# Side-chain replacements in a minibinder against a virion structural protein

The target is a virion structural protein, or possibly one domain of it: MEYKKTNRVMLGDDNTVDAITTSSEIINDSIEEDKPIYKGDCEIRFYLGGRPVILHNDTTTSDNITSLNEYINKLNRIMEMSLEVCAEMDYNPDETFLVREFLNPFVPTDRLFGGTLLILYGARYKQVTFDIADCSNKLRRTFKPDQFRVFTQKLCEAIRNAIGECWDIKDLINESKQSQTRV

The starting binder is: DEILAIRIRKKRDPDGDTATLTLRVFTEDEDGDRDRIELEVPAAANFDDEEIAEIAAAAADYLLER

A model of the two together, with the target as the first chain:
């Protein structure tokens, strides 16, 4: 069974490093070659002027469908946070608004400390700060409001691509399990 | 309980000299049940953006490191 896709959403035309990339593949995690154990290996990378911050699902669990669902949920929360800030800028442009959510880019559970996304709209200077961190890496980018709206459109595009790839993988893995475990 | 998310809004009061910070903290208990805690805190109107981010960090540190 094979599945491999990479997608790249460019954040601007002045720097090819600034991007959001998604990568998804099915890996065979079997010790024995004739007894395949298929898992999805899915990630999203944020390139915001430096080394990326990487979020991915946990491929070490035996329940890979659960880890893919948790990854999808975290991606949805990131997208919803960015959209929420855009809505707040539109409806309350004179009010400062902060959203912070706890993410773990190296494990798809929310129990590991250090993984966070923070988005701050500052009404004083009319700017948005997007600050994503894990245990080892931190990326911070400041935008003007219109730039952040464009960034959010591109973020949503990348996340929807990643979620679609996760669903494709989940379908393939479930089909494989049904052929192996029918009663 | 664990903290899932924090929202902070600063709104200038009608008198112009003060502001109100509204904090919303979203939590989940051991059973997976989710809750929201809401607090309103008075502040000076010139309370700046960096201080709001520090409040969010302090709230997270206090509640996660207990």

All structures and outcomes here are predictions from a structural model, and none has been verified by experiment.

## Step 1: alanine 5 to leucine

Ala5, on the binder's first strand, rests against the target's Glu101. Leucine here is predicted to be tolerated, with no real change, so the starting design remains the parent (the best design so far). Leu5 adds contact with the target's Val99, while binder Arg7 loses its salt bridge to Glu101. The two effects may roughly cancel.

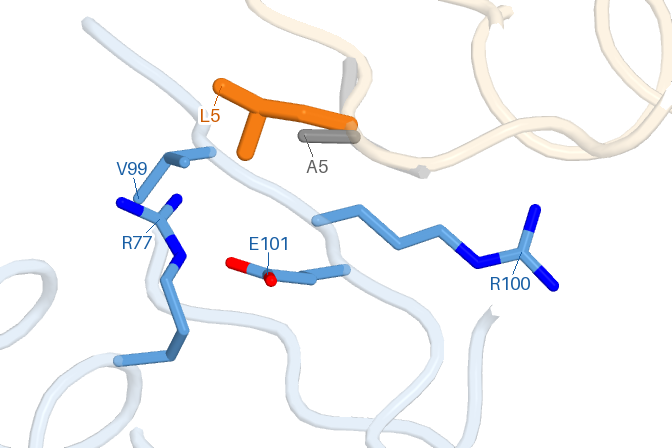
Alanine 5 to leucine near target Val99 and Glu101, with the old side chain gray, the new one orange and target residues blue. Each close-up shows one of several predicted models, with close polar atoms joined by dashes; the description keeps to bonds found in a majority of the models.

## Step 2: alanine 5 to glutamine, aspartate 49 to histidine

Along with Ala5, this step replaces Asp49 in the binder's helix, which hydrogen-bonds to target Thr96 and lies against it and Gly122. The pair is predicted to impair binding severely and is dropped.

The binder shifts position. Gln5 touches Val99 and hydrogen-bonds to Glu101, which again loses Arg7, and His49 trades the aspartate's contacts for target Leu120. Either replacement could be responsible.

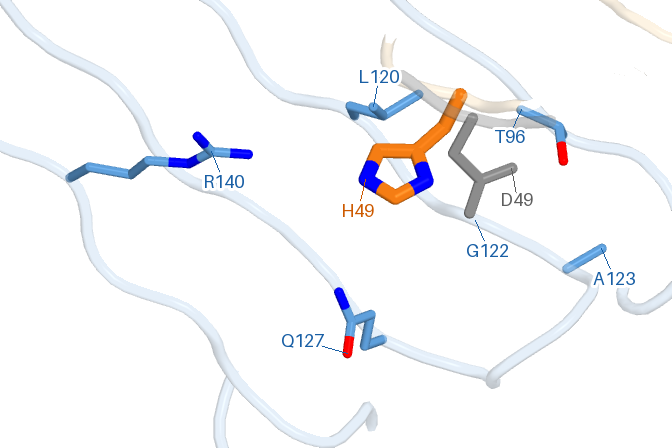
Aspartate 49 to histidine, with target Thr96, Leu120 and Gly122.

## Step 3: arginine 9 to lysine

Binder Arg9, also on the first strand, forms salt bridges with target Glu88 and Glu95 and lies against Glu95 and Phe97. Lysine is expected to reduce affinity, and the parent stays.

Lys9 keeps all the same partners, so the contacts don't explain the loss. Possibly arginine's broad guanidinium group spans two carboxylates better than a single amine does.

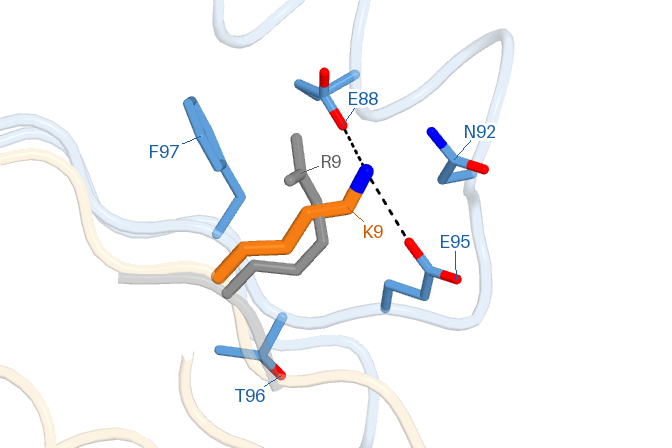
Arginine 9 to lysine, with target Glu88, Glu95 and Phe97.

## Step 4: arginine 7 to glutamine, arginine 9 to valine

Binder Arg7 pairs with target Glu84 and Glu101 and touches Val99, while Arg9 pairs with Glu88 and Glu95. Without them the binder is far less likely to bind, by the model, and the variant is discarded. No reliable bound structure emerges. Removing both positive charges from this acidic patch is the probable cause, though their shares can't be separated.

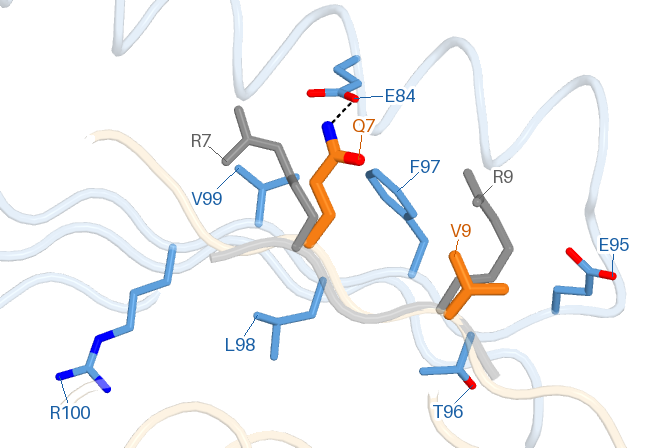
Arginine 7 to glutamine and arginine 9 to valine, with target Glu84, Glu95, Phe97 and Val99.

## Step 5: alanine 5 to lysine, isoleucine 6 to valine

Ala5 touches target Glu101. Its neighbor Ile6 makes a backbone hydrogen bond with target Arg100 and leans on Phe102. The combination is inferior by the score and is not kept.

Lys5 touches Val99 instead of Glu101, and the Arg7 bridge to Glu101 disappears. Val6 keeps the backbone bond but no longer reaches Phe102. Since step 1 lost the same bridge harmlessly, the shorter valine or the added charge may matter more.

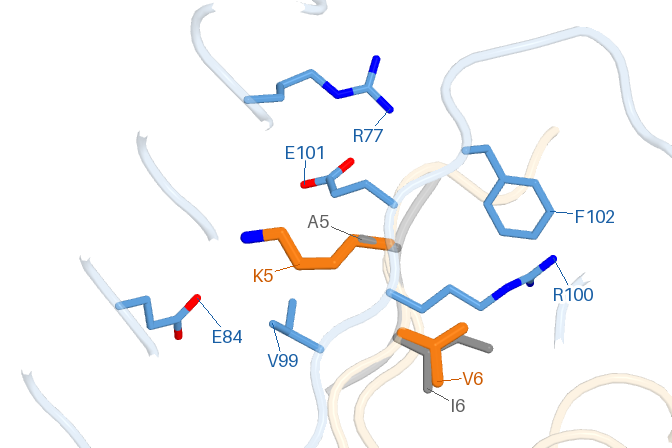
Alanine 5 to lysine and isoleucine 6 to valine, with target Val99, Arg100, Glu101 and Phe102.

## Step 6: alanine 5 to glutamate, alanine 60 to arginine

Ala5 sits by target Glu101, and Ala60 in the binder's helix only grazes target Phe102. Replacing both is predicted to be very damaging, so the parent stands. The model cannot place this variant with confidence. Glu5 might be repelled by Glu101, or Arg60 might crowd the interface.

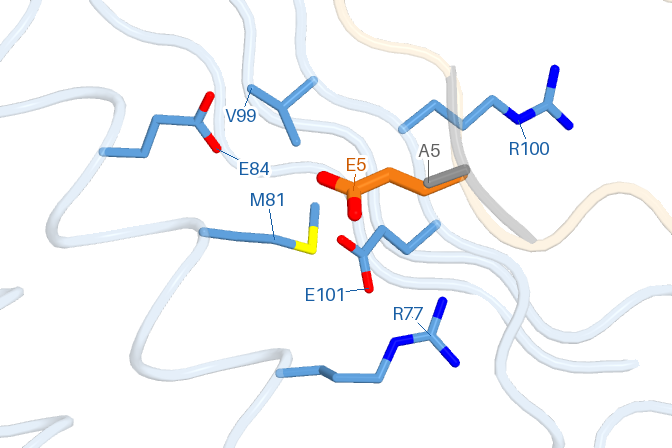
Alanine 5 to glutamate, with the variant laid onto the parent's pose near target Glu84, Val99 and Glu101.

## Step 7: lysine 10 to aspartate, alanine 56 to tryptophan

The backbone of binder Lys10 hydrogen-bonds to target Thr96, and helix residue Ala56 lies against target Leu98. These replacements are expected to reduce affinity sharply and are set aside. There is no dependable complex to inspect, but tryptophan may not fit in an alanine's space, and aspartate is a poor strand former.

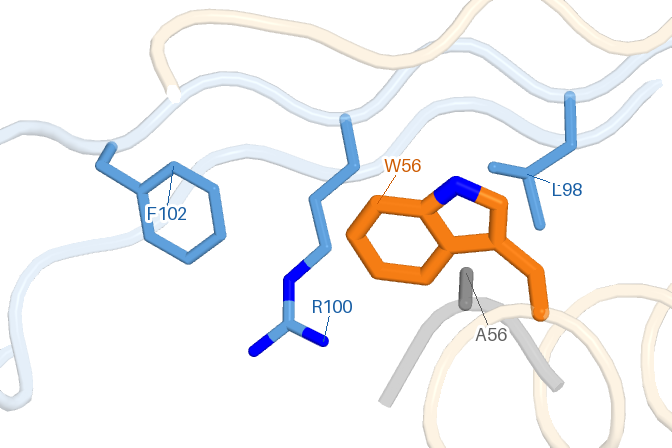
Alanine 56 to tryptophan, with the variant laid onto the parent's pose near target Leu98, Arg100 and Phe102.

## Step 8: arginine 7 to tyrosine, arginine 9 to tryptophan

Aromatic rings replace the two binder arginines that pair with target Glu84, Glu101, Glu88 and Glu95. By the score, the result is far inferior, and the arginines stay.

Tyr7 hydrogen-bonds to target Arg77 and Glu84 and lies against Phe97 and Val99. Trp9 hydrogen-bonds to Glu88 and touches Phe97, while binder Asp49 loses its bond to Thr96. Together with step 4, this suggests that neutral contacts are a poor substitute for charge pairing here.

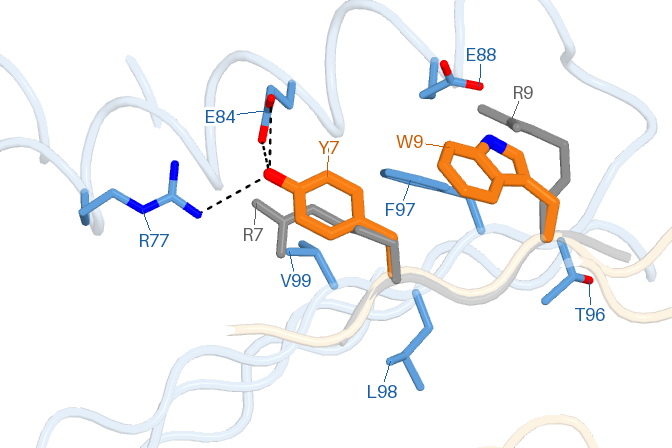
Arginine 7 to tyrosine and arginine 9 to tryptophan, with target Arg77, Glu84, Glu88, Phe97 and Val99.

## Step 9: lysine 10 to tyrosine

Binder Lys10 meets the target only through its backbone bond with Thr96. Tyrosine is predicted to improve binding, and this variant becomes the parent.

Tyr10 keeps the bond and also packs against Thr96. Nearby, binder Lys11 gains a salt bridge to Glu95, and Asp49 and Ile52 both reach Leu120, although Asp49 gives up its Thr96 hydrogen bond and Gly122 contact. Tyrosine suits strands, and it may help seat this end of the binder.

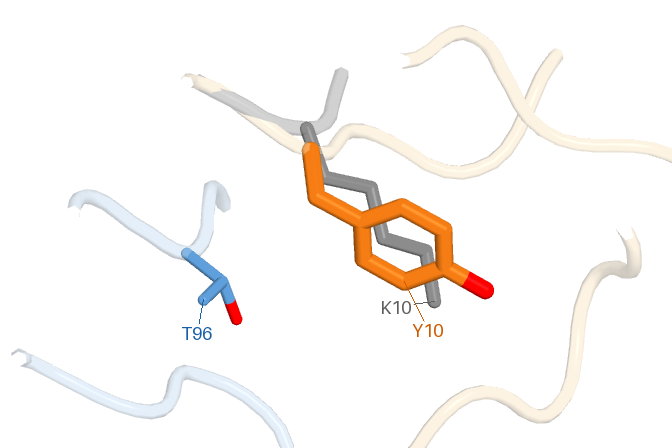
Lysine 10 to tyrosine, with target Thr96.

## Step 10: isoleucine 52 to leucine

From the binder's helix, Ile52 touches target Thr96, Leu98 and Leu120. Its isomer is predicted to impair binding greatly and is rejected. Leu52 touches only Thr96, losing both target leucines. The site apparently depends on isoleucine's branching pattern as well as its hydrophobicity.

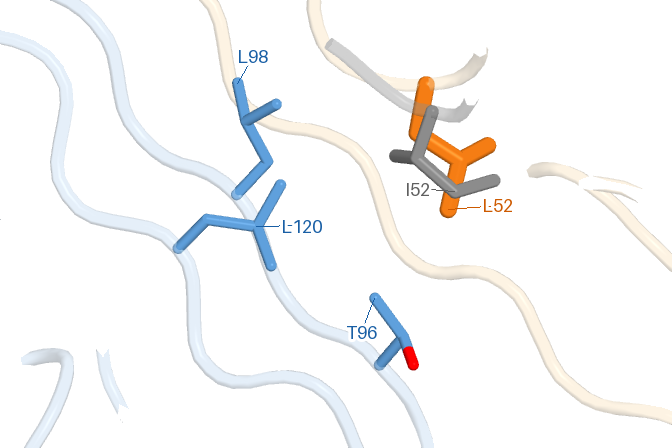
Isoleucine 52 to leucine, with target Thr96, Leu98 and Leu120.

## Step 11: isoleucine 52 to arginine

A long, charged side chain now takes Ile52's place against target Thr96, Leu98 and Leu120. The model makes this variant much less likely to bind, so isoleucine stays. Its docking is uncertain, but arginine probably has the wrong shape, and burying a charge among leucines is costly.

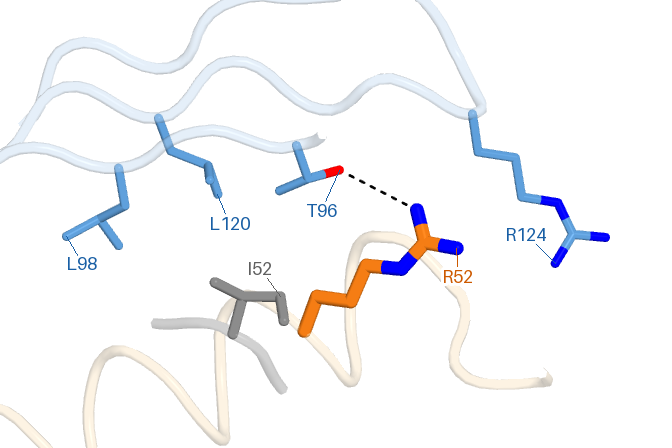
Isoleucine 52 to arginine, with target Thr96, Leu98, Leu120 and Arg124.

## Step 12: isoleucine 3 to threonine, isoleucine 52 to asparagine

Binder Ile3, early in the first strand, rests on target Phe102, and Ile52 covers the patch around Leu98. Making both polar is predicted to be highly damaging, and the parent is unchanged. No trustworthy pose results. Given the previous two steps, Asn52 could suffice to explain this, leaving the effect of Thr3 unknown.

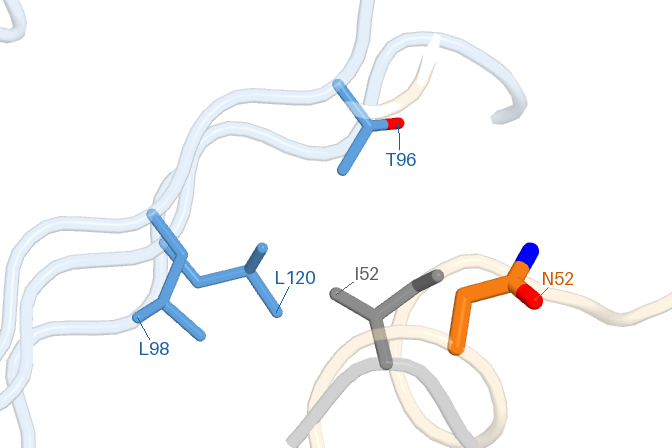
Isoleucine 52 to asparagine, with target Thr96, Leu98 and Leu120.

## Step 13: isoleucine 8 to tryptophan

Ile8, midway along the binder's contact strand, shares a backbone hydrogen bond with target Leu98. Tryptophan is expected to reduce affinity steeply and is not adopted. The model finds no convincing arrangement, perhaps because the ring overfills the space beside Leu98.

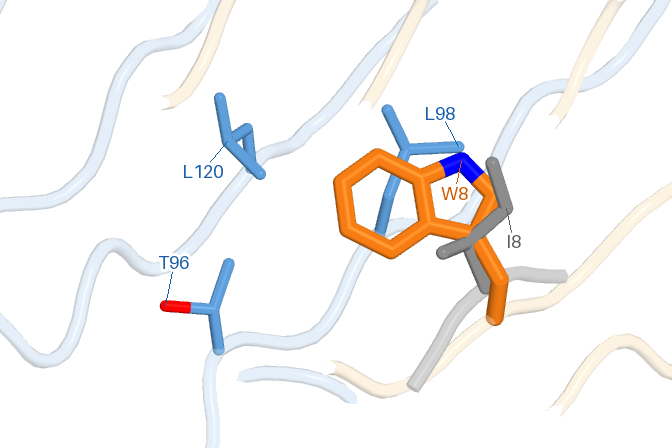
Isoleucine 8 to tryptophan, with target Thr96, Leu98 and Leu120.

## Step 14: glutamate 2 to arginine, alanine 53 to leucine

Glu2, at the start of the binder's strand, has no consistent target partner, and helix residue Ala53 only brushes target Leu98 and Leu120. The pair is predicted to be advantageous and becomes the new parent.

Arg2 lies against Pro105 and Phe106 in a target loop, and Leu53 meets target Leu118 and Leu120. Binder Arg9 stops packing against Glu95 but keeps its salt bridges. Both new residues appear to cover unused nonpolar surface, and neither can be credited alone.

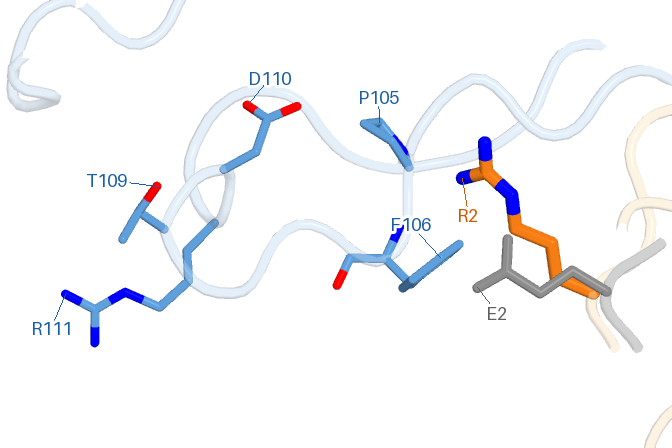
Glutamate 2 to arginine, with target Pro105 and Phe106.

## Step 15: isoleucine 8 to alanine, glutamate 30 to aspartate

In this parent, Ile8 both hydrogen-bonds to and packs against target Leu98. Glu30, in a binder loop, makes no lasting target contact. The variant is inferior by the score and is dropped.

Ala8 retains both interactions, and Asp30 likewise has no partner. However, binder Ile52 and Ala56 lose Leu98, and Arg2 loses Pro105. New contacts from Ile6 to Arg100, Arg7 to Glu84 and Arg9 to Glu95 apparently don't compensate.

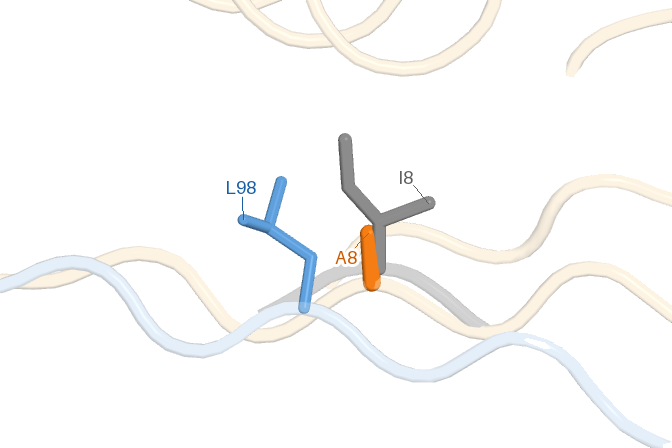
Isoleucine 8 to alanine, with target Leu98.

## Step 16: alanine 5 to lysine, tyrosine 10 to alanine

Binder Ala5 touches target Glu101, and Tyr10 bonds to and rests on Thr96. Together these replacements are predicted to impair binding, so the parent is retained.

Lys5 touches Val99 and takes over the Glu101 salt bridge from Arg7, exchanging one ion pair for another. Ala10 keeps both Thr96 interactions, and binder Phe47 now reaches Thr96 too. The contacts offer no clear explanation, although losing the tyrosine would fit step 9.

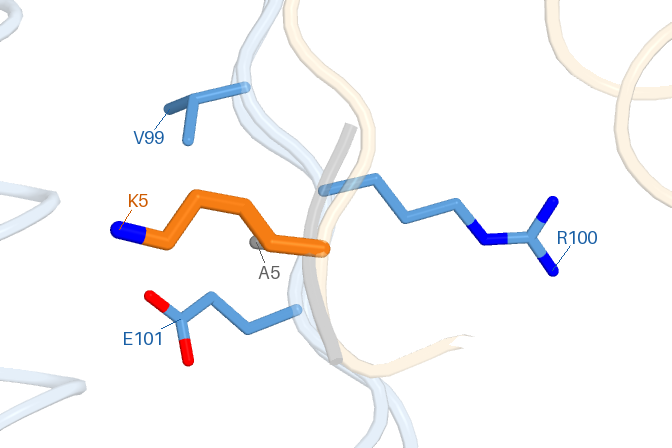
Alanine 5 to lysine, with target Val99, Arg100 and Glu101.

## Step 17: isoleucine 8 to alanine

This time Ile8, against target Leu98, is replaced by itself. Alanine is expected to reduce affinity and is not carried forward.

Ala8 still contacts Leu98, and Ile6, Arg7 and Arg9 make the same gains as in step 15, but Ile52 and Ala56 again lose Leu98. The alanine is therefore enough to cause a loss without Asp30. Isoleucine seems to be the size that holds the helix on Leu98, with alanine too small and tryptophan too large.

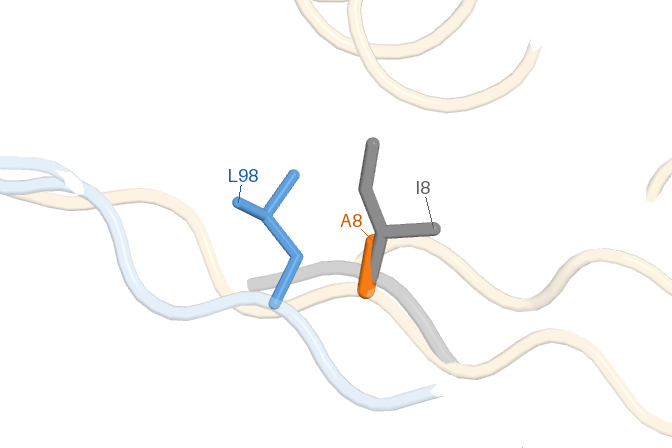
Isoleucine 8 to alanine, with target Leu98.

## Step 18: alanine 5 to lysine, arginine 9 to proline

Binder Ala5 lies beside target Glu101, and Arg9 bridges Glu88 and Glu95. By the model, this variant is far less likely to bind, and it is discarded.

The binder slips into a different pose. Pro9 hardly reaches Glu95, Lys5 pairs with Glu84 and touches Val99, and Ile6 now bonds to the backbone of Leu98, suggesting a changed strand register. Ile3 loses Phe102, while Arg2 leaves Pro105 and Phe106 to pair with Glu101, close to the like-charged Arg77. Proline, which has no charge or backbone NH, is a plausible cause, but it is not tested alone.

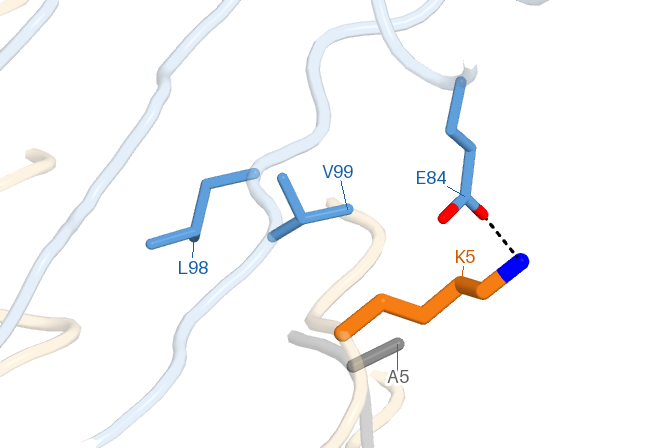
Alanine 5 to lysine, with the old binder laid onto the new pose near target Glu84, Leu98 and Val99.

## What this target wants from a binder

The best design comes from step 14 and carries lysine 10 to tyrosine, glutamate 2 to arginine and alanine 53 to leucine. It is far superior to the start by the score, and its interface is predicted with confidence.

Its sequence is: DRILAIRIRYKRDPDGDTATLTLRVFTEDEDGDRDRIELEVPAAANFDDEEILEIAAAAADYLLER

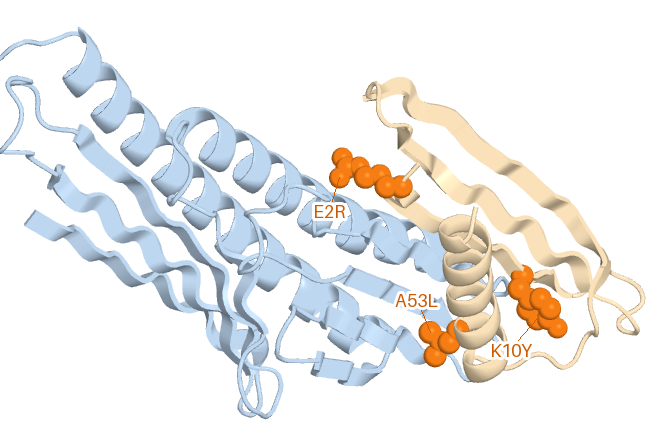
The final complex, with the target pale blue, the binder pale orange and the side chains that differ from the start as orange spheres.

The predictions favor a binder strand running alongside the target's, with Leu4, Ile6, Ile8 and Tyr10 making backbone hydrogen bonds to Phe102, Arg100, Leu98 and Thr96. Arginines at binder positions 7 and 9 suit the target's Glu84, Glu101, Glu88 and Glu95, with Lys11 also pairing with Glu95. Tyrosine is preferred to lysine at position 10.

They also favor closely fitted nonpolar side chains over target Leu98, Leu118 and Leu120: isoleucine at binder positions 8 and 52, with Leu53 and Ala56 alongside. At the strand's start, Ile3 and Arg2 cover target Phe102, Pro105 and Phe106, although the benefits of Arg2 and Leu53 are only seen together. Position 5 accepts alanine or leucine.

The predictions disfavor removing the paired arginines, resizing position 8 and reshaping position 52, and even lysine at 9 or leucine at 52 is costly. Proline in the strand, polar residues at position 5 and bulky ones at 56 or 60 also fare poorly, but appear only in combinations, so those warnings are less certain.